A binder for this site on the acyl carrier protein from Sphingomonadales faces a mixed chemical problem. A short strand of isoleucines lies among helices and loops that carry acidic, basic and hydrophobic side chains. Covering such a surface means shielding its oily parts from water without stranding its charges and backbone polar groups.

The target sequence is: MTDRQPIFDSVLSQIAPFNKKGVELTEATTFAGDLEWDSLTVMDFVAAIEDEFDIIITMNMQAEIETVGQLVDAVAKLKG

The starting binder is a nanobody with this sequence: QVQLVESGGALVQPGGSLRLSCAASGFTVSGYVMRWYRQAPGKEREWVAAIAGPRARTTYEDSVKGRFTISRDDARNTVYLQMNSLKPEDTAVYYCAAEELPDLALLRGGEDPDHWGQGTQVTVSS

Predicted starting complex, target first:
Amino acid sequence: MTDRQPIFDSVLSQIAPFNKKGVELTEATTFAGDLEWDSLTVMDFVAAIEDEFDIIITMNMQAEIETVGQLVDAVAKLKG
Amino acid sequence: QVQLVESGGALVQPGGSLRLSCAASGFTVSGYVMRWYRQAPGKEREWVAAIAGPRARTTYEDSVKGRFTISRDDARNTVYLQMNSLKPEDTAVYYCAAEELPDLALLRGGEDPDHWGQGTQVTVSS
């Protein structure tokens, strides 16, 4: 069973440099809506996540992941 | 039909450099996780490096980090492994391997890629 909490904590730490508005981060927080990220910011964030977890996230997968929780779930599934 | 053909293996002295090539046919390397593995005599095959995706993301096994560089030439459909500061413990048969890129993938993949090359011998000896 993969421990989801360390993944969640790491994702939050990777969001921090891009969270210029200081939005409260929960599992339901959306990247486009709540964080108001444009496509360049998403690209940079995805690269940071890929670096952190040594993974590749395709454009198809990026389109399916809207919230912090969805990203954490996807990474946890891959590692479990 | 899919083929992976490694080349560039040679005998080199410690501290030397070598560039391995992996020419691919039957698929496009940018759509795959491309990896190098190596197997020394009497040892299990071990993962060395990976490159994947449109951004050509790379990662390395700890013992080669800073000495080896994986790269990809999409126009030639070829993957390279530049090996610098070679040590006797780098002596092995080096294999190129390919795994079709799923929507979410670990770069440091498992031991069961979709395709393997036949290998190229690298010997580091004084």

All structures and binding effects described here are predicted by computation, and none is measured. Residues are numbered sequentially along each chain, without an antibody numbering scheme. Each variant is made from the best design so far and compared with it.

The first variant carries D103R in the binder's CDR3, and in models of the complex it binds less favorably than the starting design. Binder Asp103 hydrogen-bonds to target Thr58 through both backbone and side chain, and rests against target Met61. The arginine variant has no reliable placement, so it is only an inference that a long cation cannot reproduce this short-range polar fit.

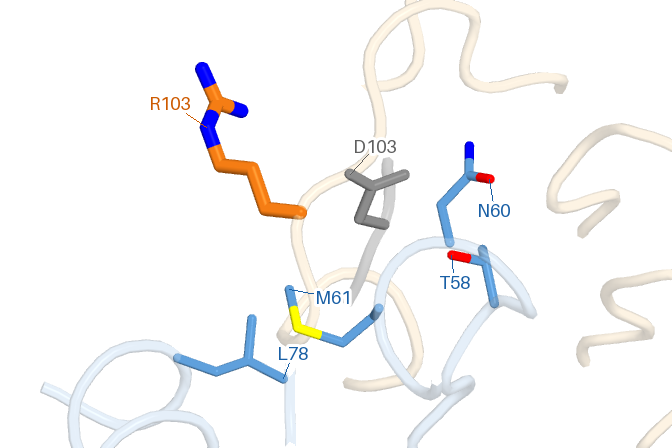
D103R is overlaid on the earlier design's pose, with the old side chain in gray, the new one in orange, and target Thr58, Asn60, Met61 and Leu78 in blue. Here and below, any dashes link polar atoms that lie close in one sampled model; a bond that most other predictions lack is treated as absent in the text.

Under L107N, also in CDR3, predicted binding is worse. Binder Leu107 makes a backbone hydrogen bond with target Asp54 and lies against Asp54, Ile55 and Ile56. The variant's pose is uncertain, but a polar amide is probably a poor cover for isoleucines.

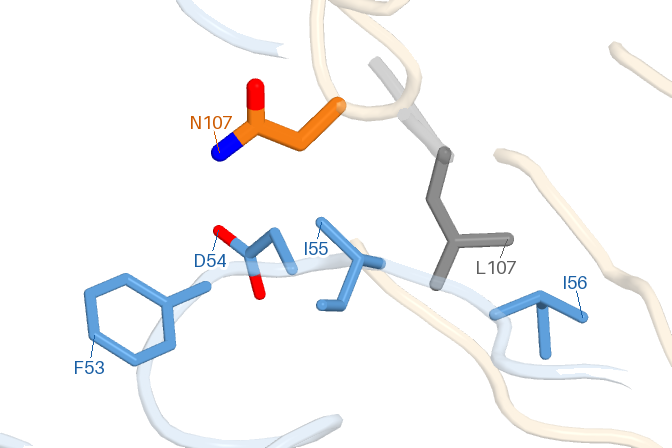
L107N is overlaid on the earlier design's pose beside target Phe53, Asp54, Ile55 and Ile56.

For A105V in CDR3, the computed result is tighter binding. Valine keeps alanine's backbone hydrogen bond with target Ile56 and adds close packing against that residue, although binder Ala52 loses its own packing there. The added methyl groups plausibly bury more of the isoleucine. This variant becomes the best design so far.

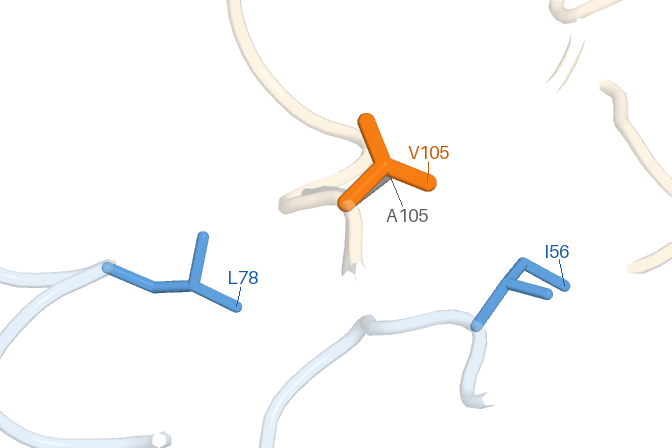
A105V is shown with target Ile56 and Leu78.

When D103R is tried again, now alongside binder Val105, the modelled interaction is severely undermined. The replacement removes the aspartate that engages target Thr58 and Met61, and again no dependable pose emerges. The nearby valine evidently does not make arginine acceptable.

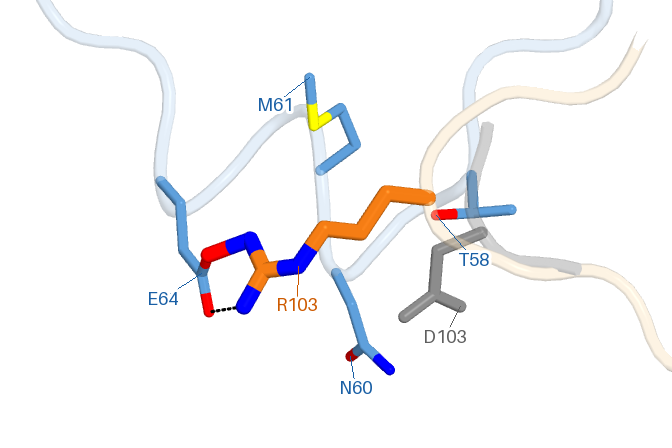
D103R is shown with target Thr58, Asn60, Met61 and Glu64.

In models of the complex, the CDR2 variant A52M binds far less favorably than the best design so far. Binder Ala52 now only grazes target Ile56, but a light contact need not mean spare room. Methionine may crowd the interface or the binder's own loops, though its placement is too uncertain to tell.

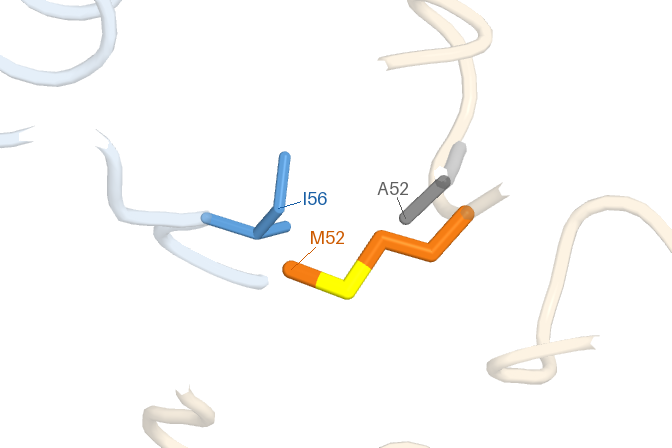
A52M is shown with target Ile56.

Under L106D in CDR3, predicted binding is better. In the best design so far, binder Leu106 only brushes target Phe53, Asp54, Ile55, Leu78 and Lys79. Aspartate settles against Leu78 and Lys79 and forms a salt bridge with the lysine, while binder Arg108 gains packing and a salt bridge with target Asp54. Trading an underused hydrophobic group for paired charges probably explains the gain. L106D is carried forward with A105V.

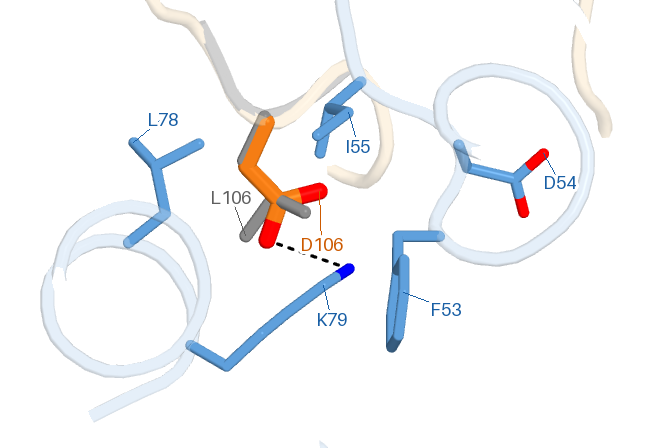
L106D is shown with target Phe53, Asp54, Ile55, Leu78 and Lys79.

Repeating L107N on this new background gives much weaker computed binding. Binder Leu107 still covers target Asp54, Ile55 and Ile56, whereas the asparagine variant cannot be placed with confidence. The neighboring salt bridges seem to be no substitute for that hydrophobic cover.

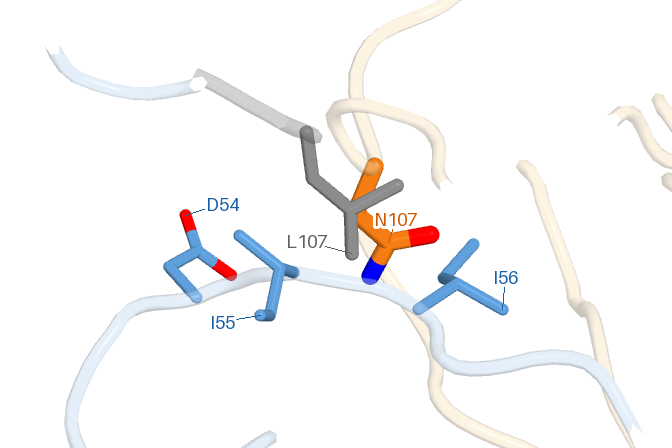
L107N is shown with target Asp54, Ile55 and Ile56.

With P102R in CDR3, the predicted interaction is undermined. Proline and arginine alike make only glancing contact with target Thr58, but the adjacent binder Asp103 loses a hydrogen bond to it. Proline restricts backbone motion, so it may help by holding its neighbor in position.

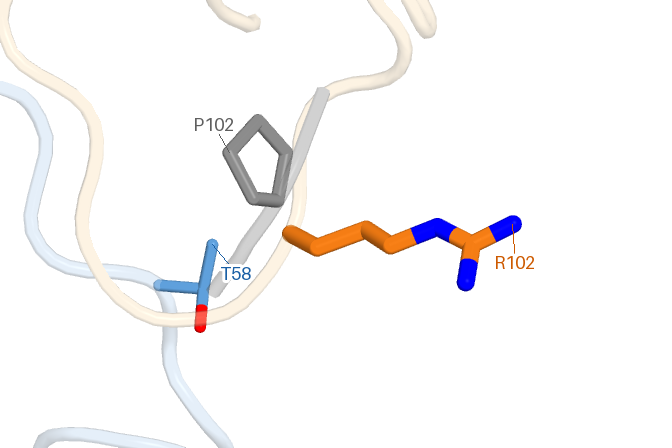
P102R is shown with target Thr58.

In the modelled complex, the L107Y variant binds far less favorably than the best design so far. No trustworthy pose replaces leucine's fit against target Asp54, Ile55 and Ile56. Since both a small amide and a large aromatic ring fare poorly, this binder position appears to need leucine's shape as well as its hydrophobicity.

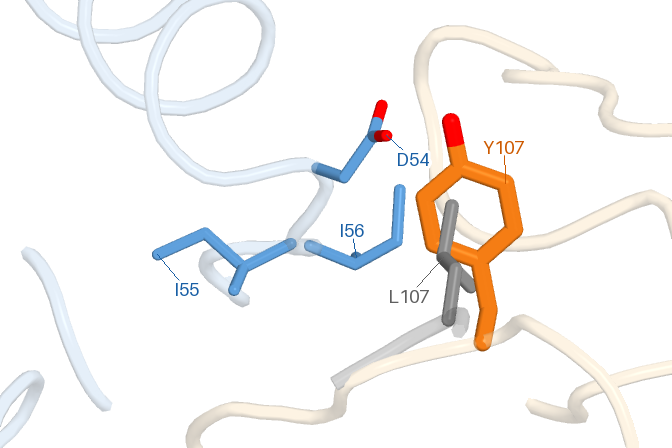
L107Y is shown with target Asp54, Ile55 and Ile56.

Under R57N in CDR2, binding is predicted to be better. Binder Arg57 forms salt bridges with target Glu50 and Asp51, which the shorter asparagine gives up to lie against target Ile56. Meanwhile binder Arg55 gains a salt bridge with Asp51, along with packing against target Ala47 and a hydrogen bond to its backbone. The replacement may let a better placed arginine serve this acidic helix. R57N joins the best design so far.

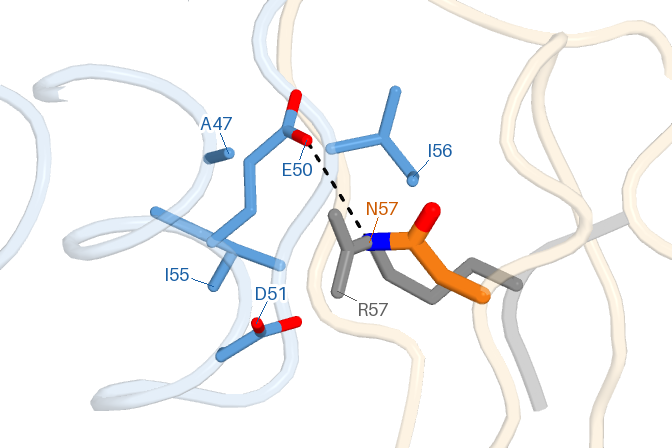
R57N is shown with target Ala47, Glu50, Asp51, Ile55 and Ile56.

For A52F, the computed result is much weaker binding. Binder Ala52 just reaches target Ile56, and the phenylalanine variant finds no reliable pose. Together with the methionine result, this suggests that the position has little room for bulk, whether flexible or rigid.

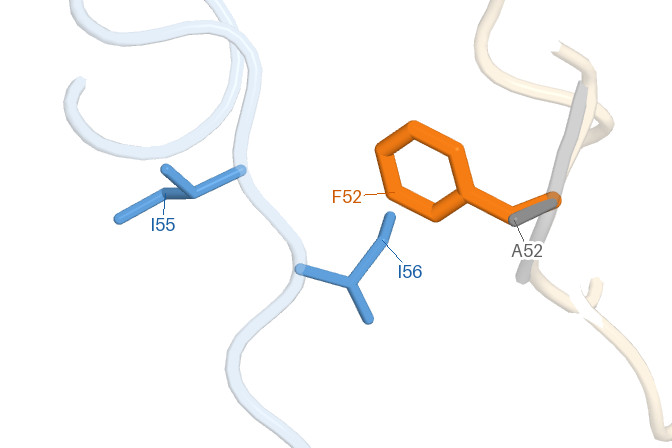
A52F is overlaid on the earlier design's pose beside target Ile55 and Ile56.

With V105W, the modelled interaction is severely undermined. Binder Val105 sits against target Ile56 while their backbones hydrogen-bond. The tryptophan variant's pose is uncertain, but an indole is probably too large for a spot where the chains approach so closely.

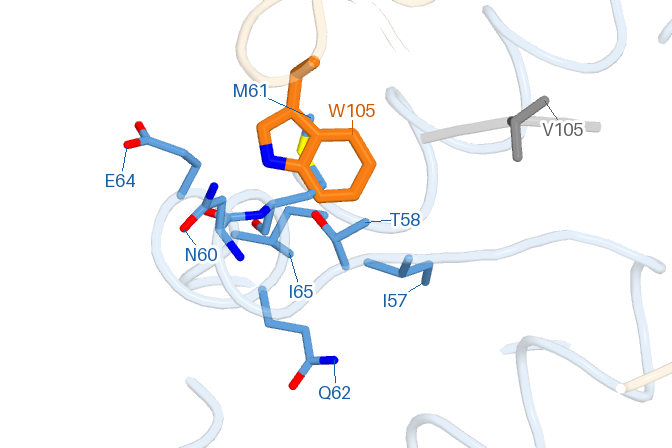
V105W is overlaid on the earlier design's pose with target residues including Ile57, Thr58, Met61 and Ile65.

In models of the complex, the D106W variant binds far less favorably than the best design so far. Tryptophan still touches target Leu78 and Lys79 and also reaches Asp54, but the salt bridge to Lys79 is gone. As with leucine at this binder position, nonpolar surface seems to be worth less than a complementary charge.

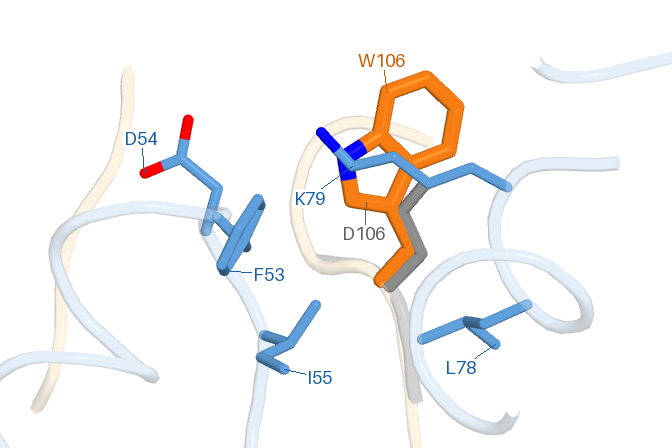
D106W is shown with target Phe53, Asp54, Ile55, Leu78 and Lys79.

Under R55V in CDR2, predicted binding is much worse. In the best design so far, binder Arg55 hydrogen-bonds to the backbone of target Ala47 and forms salt bridges with Glu50 and Asp51. Valine keeps no steady contact, presumably lacking both reach and charge, and binder Leu101 also loses its packing against target Thr58.

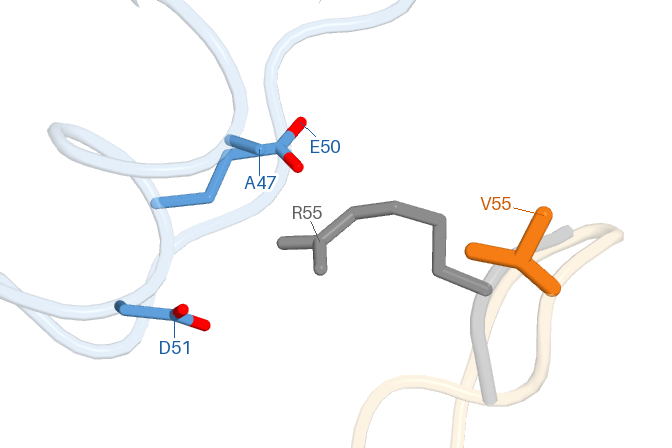
R55V is shown with target Ala47, Glu50 and Asp51.

For R55D, the computation gives weaker binding. Aspartate loses arginine's links to target Ala47, Glu50 and Asp51 and forms no lasting ones of its own. Although it brings a negative charge toward an acidic helix, it costs less than valine, so charge alone cannot explain the size of these losses.

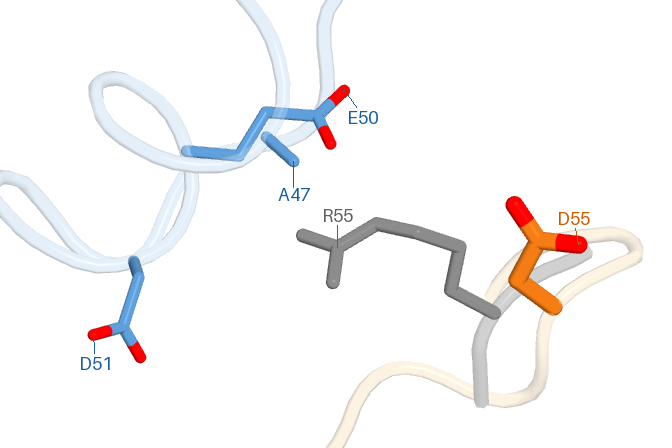
R55D is shown with target Ala47, Glu50 and Asp51.

With V105M, the predicted interaction is greatly undermined. Methionine retains the backbone hydrogen bond with target Ile56 but loses valine's packing against it. Binder Ala52 regains contact with Ile56, while binder Leu101 loses contact with target Thr58. A long, unbranched chain apparently fits less snugly and may shift the loop.

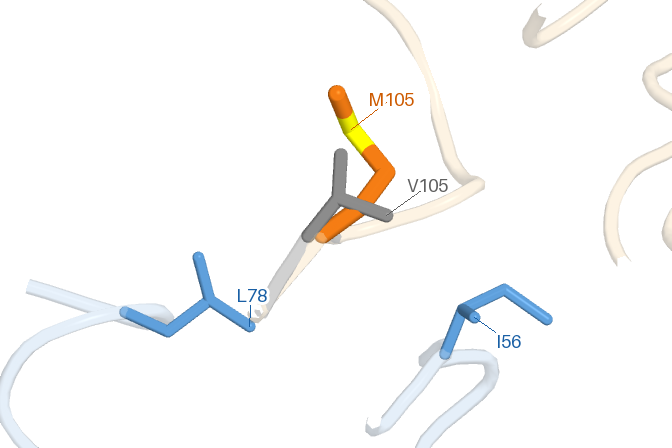
V105M is shown with target Ile56 and Leu78.

In the modelled complex, the D103N variant binds about as favorably as the best design so far. Asparagine preserves the hydrogen bonds to target Thr58 and the contact with Met61, and binder Ala52 gains packing against target Ile56. Set beside the arginine results, this suggests that size and hydrogen bonding matter more here than negative charge. With no clear gain, the binder keeps Asp103.

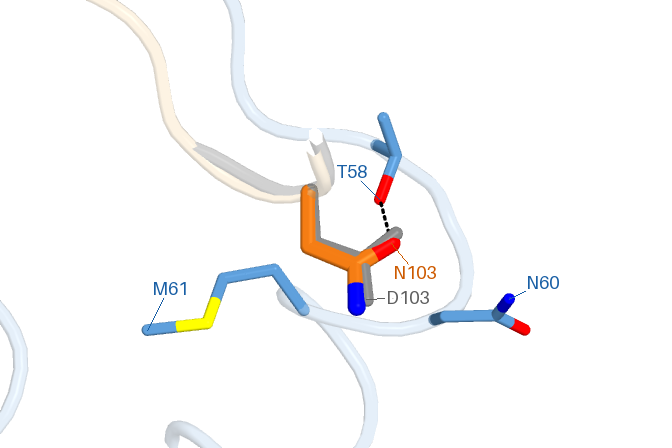
D103N is shown with target Thr58, Asn60 and Met61.

Under V105I, predicted binding is worse. Isoleucine keeps both the backbone hydrogen bond and the packing with target Ile56, so the contacts do not explain the loss. Its valine-like branching may be why it fares better than methionine or tryptophan, while its extra carbon may already exceed the available space.

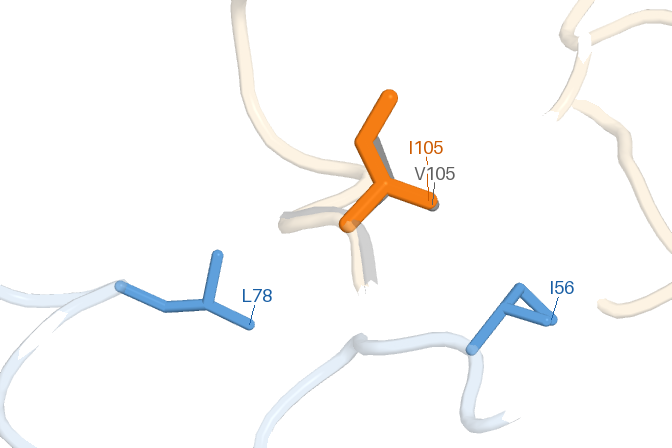
V105I is shown with target Ile56 and Leu78.

For R55P, the computed result is much weaker binding. Proline keeps none of arginine's contacts with target Ala47, Glu50 and Asp51, and binder Leu101 loses its packing against target Thr58. That secondary loss also occurs with valine at position 55 but not with aspartate, which hints that the larger penalties involve a disturbance beyond CDR2.

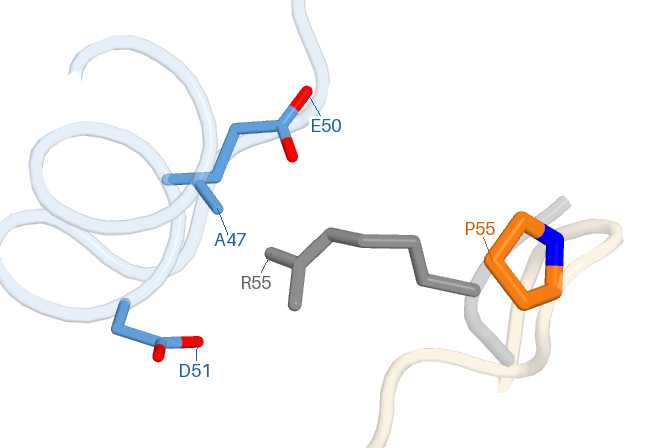
R55P is shown with target Ala47, Glu50 and Asp51.

The best design overall is R57N+A105V+L106D. It is predicted to bind far better than the starting nanobody, and its interface is modelled with confidence.

Its sequence is: QVQLVESGGALVQPGGSLRLSCAASGFTVSGYVMRWYRQAPGKEREWVAAIAGPRANTTYEDSVKGRFTISRDDARNTVYLQMNSLKPEDTAVYYCAAEELPDLVDLRGGEDPDHWGQGTQVTVSS

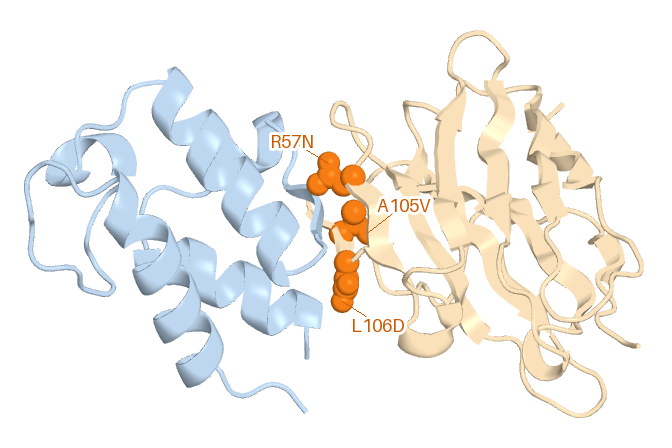
The whole final complex is shown with the target in pale blue, the binder in pale orange and the side chains of R57N+A105V+L106D as orange spheres.

For this target, the predictions favor a CDR3 that runs along the isoleucine strand, with the backbones of binder residues 103, 105 and 107 hydrogen-bonded to target Thr58, Ile56 and Asp54, respectively. The preferred side chains are a compact hydrogen-bonding one at 103, either aspartate or asparagine, with valine at 105 and leucine at 107. Binder Leu101 adds cover over target Ile56 and Thr58, and binder Leu104 over target Met61, Ala74 and Leu78, though neither is tested by replacement.

Around this core, the predictions favor well placed complementary charges: binder Arg55 facing target Glu50 and Asp51, and binder Asp106 facing target Lys79. Binder Arg108 and Thr59, also unvaried, supply polar partners for target Asp54. At binder position 57, asparagine is preferred to another arginine, while Ala52 is best left small and Pro102 retained. The changes to avoid in the binder, by these predictions, are bulk at 52, anything larger than valine at 105, arginine at 102 or 103, an amide or aromatic ring at 107, and loss of the matched charge at 55 or 106.